# Shaping a nanobody against a Chloroflexus glutaredoxin domain protein

Our starting design was a nanobody of 119 residues, set against a helix and a strand of its target, a glutaredoxin domain-containing protein from Chloroflexus.

Target sequence: MAWQLTLYSAADCDDTAQTRALLHERQIVFHEHSIDHDPVAEQFVVFINGGYRSTPTLVFAAGRFKLVVTEPTEAELETALQIAAGLPPAH

Starting nanobody: QVQLVESGGGLVQAGGSLRLSCAASGYTVSILTMGWYRQAPGKERELVAGINSIGGKTYYADSVKGRFTISRDNAKNTVYLQMNSLKPEDTAVYYCAAVLQGRIKIEYWGQGTQVTVSS

Predicted complex (target, then binder):
């Protein structure tokens, strides 16, 4: 089933590079969205993280749910992928 | 099961005011942040305003700053959006959202309430 994955990123973020590599290794399709010079994206990242401009922030969108994991470990990414696979289809 | 119930939408003349309310229930973990998104026909859903549970810090889209005020009643876990000086471009379905605390967070949205601003 299709969920959409967005990786919110910032320049000079080592954790973003690590997360990107993990997604590529697992052949996961994603859209990368830089928050640099995008105040709308930055505001969303700050909002979803409870006031912190944290990157990388992964958002799995499926219907009326967003599953959000920030600065994930490999284990957290695996857990998020498993949960996302069980979500109902988006549009 | 988290439930979000929006109210307060409707039809209003340009320059008018509306107050939206959203009550959250059914949660078993702390709510990290609450906010409002809106979606006009043919447009992407956008975050309009947010308020976090720590310190009450607020966030506003540039298009609504100075006109909209978000507030929260912690005792009722209710968030409000006071919308003043409404413009036709504010016409949209407004969705309440809540983000639950956790390493893997889930954002829930309500059913939405229609706001229509006539010129």

All the structures and binding effects here were predicted by computer, and none was measured. Residues are numbered sequentially along each chain, without an antibody numbering scheme.

The nanobody's CDR3 ran alongside the target's strand, with Lys105 and Glu107 making backbone hydrogen bonds to target Val68 and Lys66. Nearby, its Arg103 formed a salt bridge with target Glu76. On the helix, target Phe47 lay against the nanobody's Thr33, Tyr37, Leu47 and Val99. Each variant was built on the current lead and compared with it, beginning with this design.

## K105R

K105R, in CDR3, ranked higher than the starting design. The lysine had offered only its backbone hydrogen bond with target Val68. Arginine kept that bond, packed against Val68, and added hydrogen bonds to target Asn49, Thr70 and the backbone of Ile48. Its branched guanidinium group can donate in several directions, which probably let it tie the helix to the strand. This variant became the current lead.

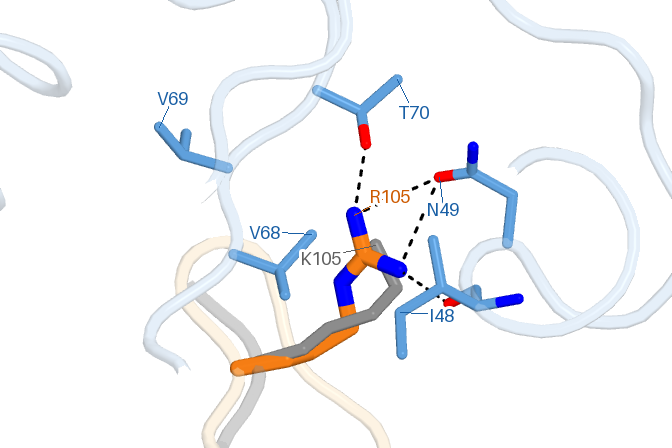
K105R beside target Ile48, Asn49, Val68, Val69 and Thr70, with the old side chain gray, the new one orange and the target's residues blue. Throughout, dashed lines are the polar contacts of just the one model drawn; the text follows the consensus of the predictions, so the two can differ.

## M34L

In CDR1, M34L ranked lower than the current lead. Methionine and leucine alike only grazed target Phe47. Elsewhere, the salt bridge between the nanobody's Glu107 and target Lys66 disappeared, but the local contacts offered no clear explanation. Met34 stayed.

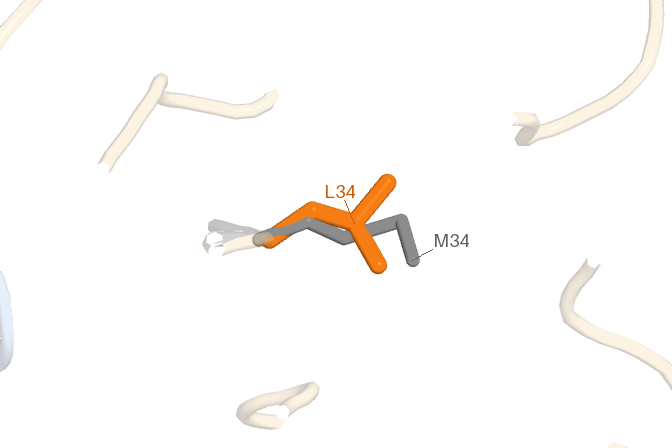
M34L, with no target residue close enough to be drawn.

## R105F

With R105F, the design ranked far lower. No reliable pose emerged, so we had no new contacts to inspect. A phenyl ring cannot supply arginine's hydrogen bonds to target Ile48, Asn49 and Thr70, and that was a plausible cause. Arg105 was kept.

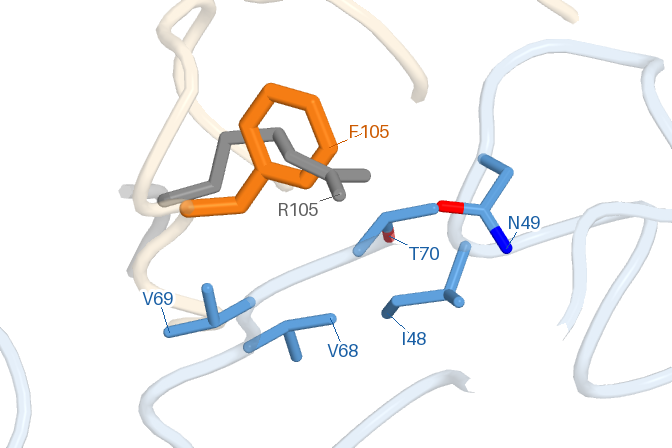
R105F with target Ile48, Asn49, Val68, Val69 and Thr70.

## R105V

R105V ranked far below the current lead, and its placement on the target was again uncertain. Valine generally suits a strand, but it is short and nonpolar. Presumably it could replace neither arginine's reach nor its hydrogen bonds, and the mutation was dropped.

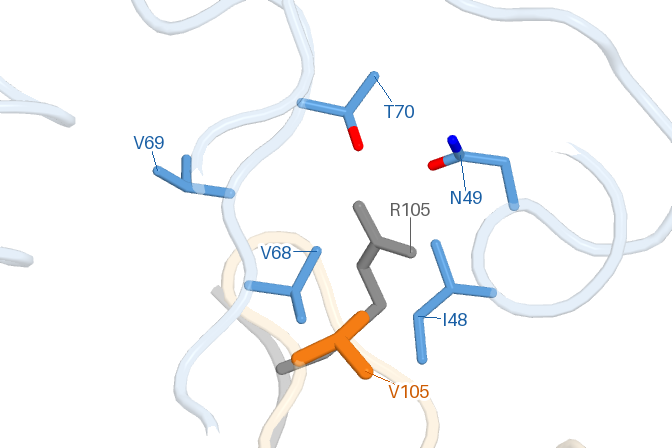
R105V with target Ile48, Asn49, Val68, Val69 and Thr70.

## G50D

G50D, in the nanobody's CDR2, ranked much lower. Glycine had scarcely brushed target Phe47, whereas aspartate pressed against it. The nanobody's Asn52 also lost its packing on the target's own Gly50. Burying a carboxylate beside an aromatic ring was probably costly, and the glycine stayed.

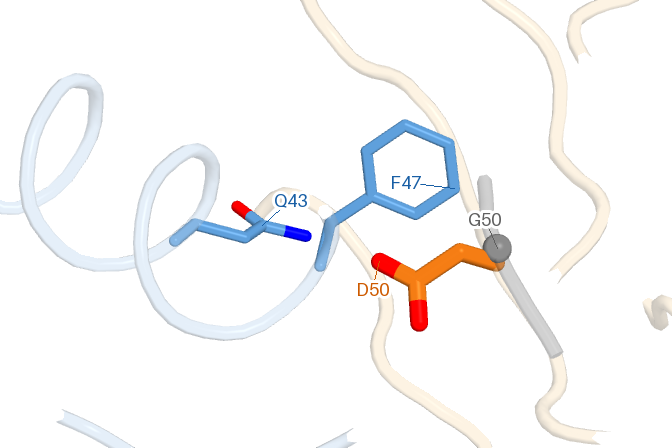
G50D with target Gln43 and Phe47.

## G50L

Leucine at the same position, G50L, ranked lower than the current lead. It packed on target Val46, Phe47 and Gly51, a reasonable match for a hydrophobic side chain. But the pose shifted. Although new contacts appeared, including the nanobody's Lys57 against target Tyr52, its Glu107 lost the backbone bond, packing and salt bridge with target Lys66. Filling this space seemed to cost the pairing along the strand, so the mutation was set aside.

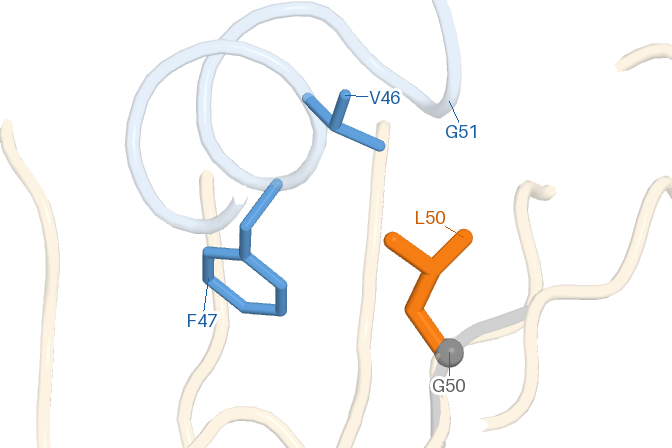
G50L with target Val46, Phe47 and Gly51, the old binder laid onto the new pose.

## R105F/I106M

The CDR3 pair R105F/I106M ranked far lower. This time Phe105 could be placed: it packed on target Ile48 and Val68 and kept the backbone bond, but arginine's side-chain hydrogen bonds were gone. Met106 spread across target Phe65, Lys66 and Leu67, where isoleucine had packed only on Leu67. The extra packing apparently could not make up for losing arginine, and neither mutation was kept.

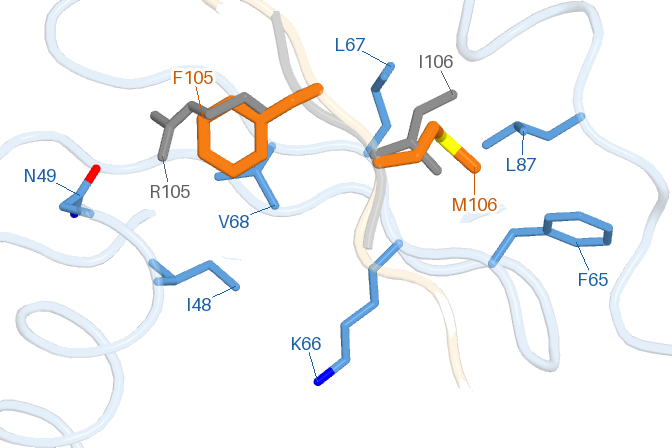
R105F/I106M with target Ile48, Asn49, Phe65, Lys66, Leu67, Val68 and Leu87.

## N52L/V99H

N52L/V99H, spanning CDR2 and CDR3, ranked higher. Leu52 gave up asparagine's hydrogen bond to the backbone of target Gly50, but kept the packing there and reached target Phe47. His99 lay against target Ile48, as valine had. Around them, the nanobody's Tyr37 switched from target Phe47 to Phe44, and its Ile104 gained contact with target Glu76.

Nonpolar cover for Phe47 was a plausible benefit, but the mutations came together, so neither could take the credit. Both entered the current lead.

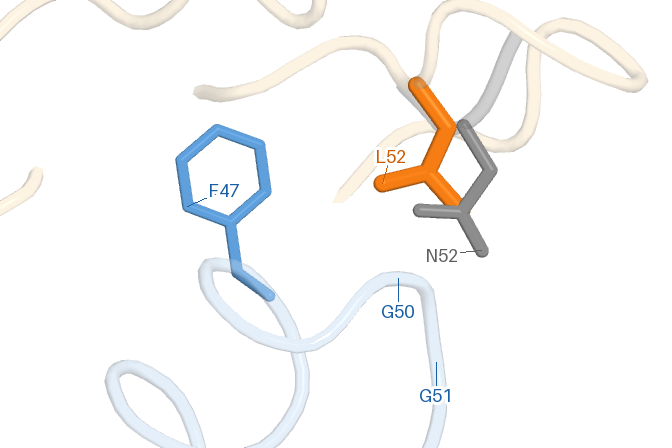
N52L with target Phe47, Gly50 and Gly51.

## Y108R

Further along CDR3, Y108R ranked lower. Tyrosine and arginine both packed on target Phe65, and the nanobody even gained hydrogen bonds to the backbone of target Arg64 and Thr70. The contacts therefore did not explain the drop, though a positive charge near target Arg64 may have been unwelcome. Tyr108 remained.

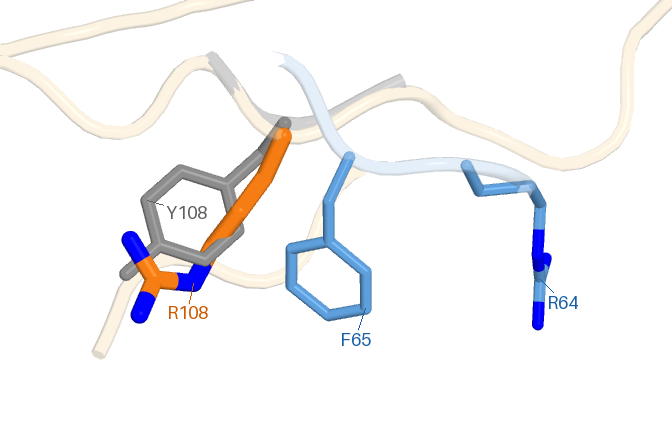
Y108R with target Arg64 and Phe65.

## E107I

E107I, also in CDR3, ranked higher. By this stage, glutamate was contributing only its backbone bond with target Lys66. Isoleucine preserved that bond and packed on target Phe65, Lys66 and Val68. In the framework, Tyr37 gained contact with target Phe65 and Tyr95 with target Arg64, although the nanobody's Tyr108 left Phe65.

You might expect an acid to be the natural partner for lysine. But much of a lysine side chain is hydrocarbon, and with these neighbors it probably offered a better surface for a nonpolar, strand-favoring residue. The current lead now carried Ile107.

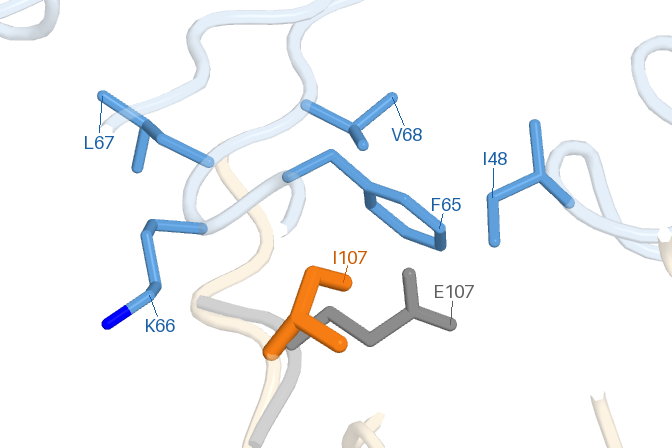
E107I with target Ile48, Phe65, Lys66, Leu67 and Val68.

## G50R

Back in CDR2, G50R ranked far lower. Arginine packed on target Phe47, which glycine had hardly met, while the nanobody's Leu52 lost that contact. Its Tyr37 also moved off target Phe44 and Phe65 and onto Phe47. As with aspartate and leucine, adding a side chain here seemed to disturb the surrounding fit. Glycine was retained.

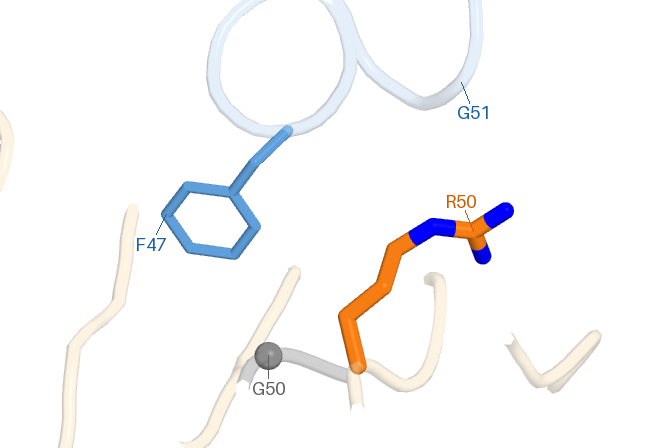
G50R with target Phe47 and Gly51.

## I104A

Shortening a CDR3 side chain with I104A left the design ranked much lower. Isoleucine had nestled against target Leu67, Val69 and Thr79, between the strand and a helix. Alanine made only glancing contact with Val68 and Val69, and the framework contacts of Tyr37 with target Phe65 and Tyr95 with target Arg64 were lost. Ile104 appeared to be a hydrophobic anchor, and it stayed.

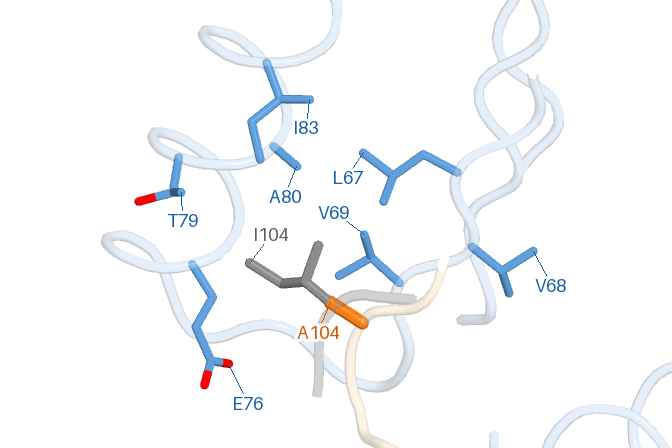
I104A with target Leu67, Val68, Val69, Glu76, Thr79, Ala80 and Ile83.

## M34R/G50P

M34R/G50P, in CDR1 and CDR2, ranked far below the current lead. Arg34, like methionine, only skimmed target Phe47. Pro50 packed against that ring, and the changes seen with G50R recurred: the nanobody's Leu52 lost Phe47, and its Tyr37 left target Phe44 and Phe65. Crowding was a likely factor, but a charge at the normally buried position 34 could also have hurt. Neither mutation went forward.

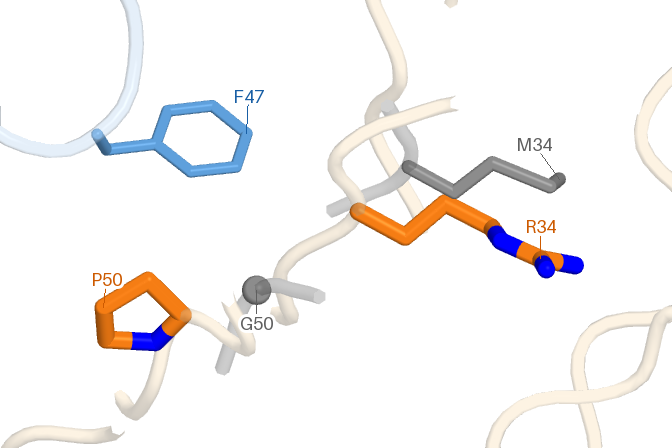
M34R/G50P with target Phe47.

## R105K/I107D

The combination R105K/I107D ranked far lower. Lys105 packed on target Ile48 and Val68 and hydrogen-bonded to Thr70, but lacked arginine's bonds to Ile48 and Asn49. Asp107 lost isoleucine's packing and formed no salt bridge with target Lys66. Both positions kept their backbone bonds, suggesting that strand pairing alone was not enough. The loss could not be divided between the two mutations, and both were discarded.

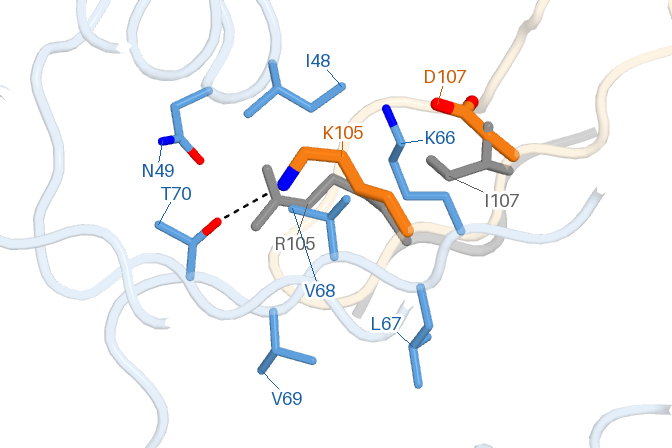
R105K/I107D with target Ile48, Asn49, Lys66, Leu67, Val68, Val69 and Thr70.

## L52Y/R103G

With L52Y/R103G, the design ranked much lower. Tyr52 packed on target Phe47 and Gly50 as leucine had, although the nanobody's Tyr59 lost target Val46 and Phe47. Gly103 gave up arginine's salt bridge with target Glu76 and its hydrogen bonds to the backbone of Thr70 and Glu71. That missing polar anchor was the more obvious suspect, but neither mutation was tested alone. The current lead was unchanged.

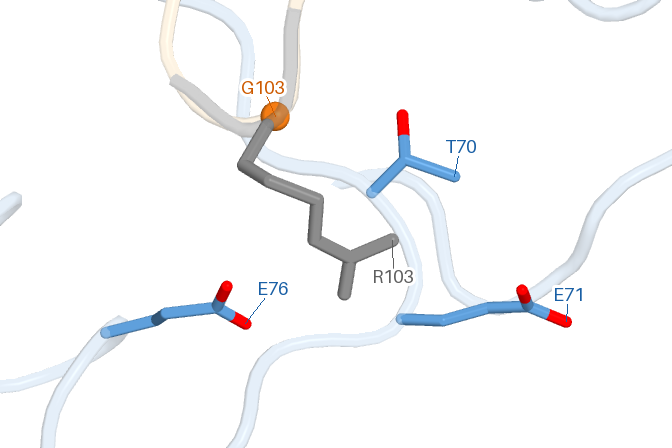
R103G with target Thr70, Glu71 and Glu76.

## L52N/I107G

L52N/I107G ranked far lower than the current lead. Asn52 made only slight contact with target Phe47 and Gly50, where leucine had packed. Gly107 held the backbone bond with target Lys66 but had no side chain to lay on Phe65, Lys66 and Val68. The nanobody's Tyr37 and Trp109 also lost interactions with target Phe65. Thinning both nonpolar patches probably contributed, in unknown shares, and the pair was not kept.

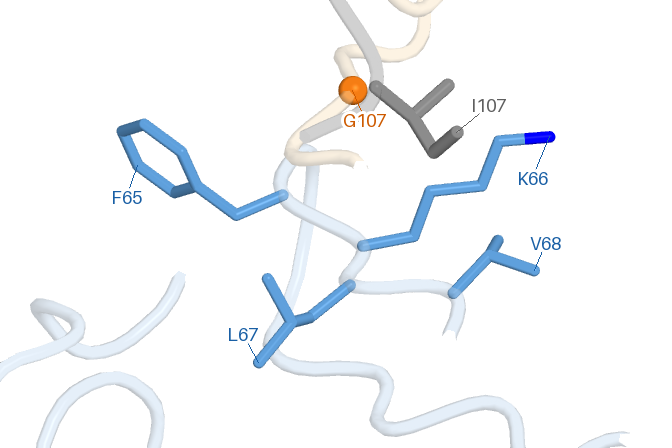
I107G with target Phe65, Lys66, Leu67 and Val68.

## The resulting design

The best design overall carried N52L/V99H/K105R/E107I. It ranked far higher than the starting nanobody, and its interface was predicted with confidence.

Final nanobody: QVQLVESGGGLVQAGGSLRLSCAASGYTVSILTMGWYRQAPGKERELVAGILSIGGKTYYADSVKGRFTISRDNAKNTVYLQMNSLKPEDTAVYYCAAHLQGRIRIIYWGQGTQVTVSS

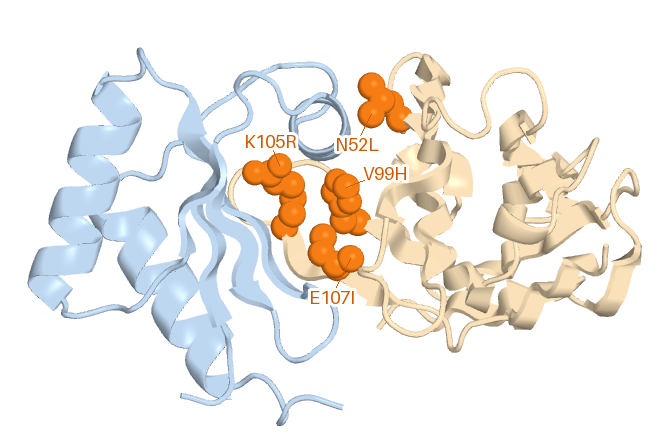
The whole final complex, with the target pale blue, the binder pale orange and the side chains that differ from the start as orange spheres.

## What this target wants from a binder

The predictions favored a CDR3 paired with the target's strand at Lys66 and Val68, with well-matched side chains along it. At binder position 105, that meant arginine, hydrogen-bonding to target Ile48, Asn49 and Thr70. At 104 and 107, it meant isoleucine, the first against target Leu67, Val69 and Thr79, the second against Phe65, Lys66 and Val68. Arginine at 103 supplied a positive charge for target Glu76, though its contribution was never isolated.

On the helix, the models favored mostly nonpolar cover for target Phe47, from the binder's Thr33, Leu47, Leu52 and Tyr59, with His99 beside target Ile48. Leu52 and His99 were supported only as a pair. Binder position 50 did best as glycine, apparently leaving room for that ring.

What the predictions argued against was replacing that glycine, especially with a charged residue, putting a nonpolar side chain at 105, or shrinking the hydrophobic residue at 104. They also preferred methionine at 34 and tyrosine at 108 to the alternatives tried, and gave no support to an acid at 107, even with target Lys66 right beside it.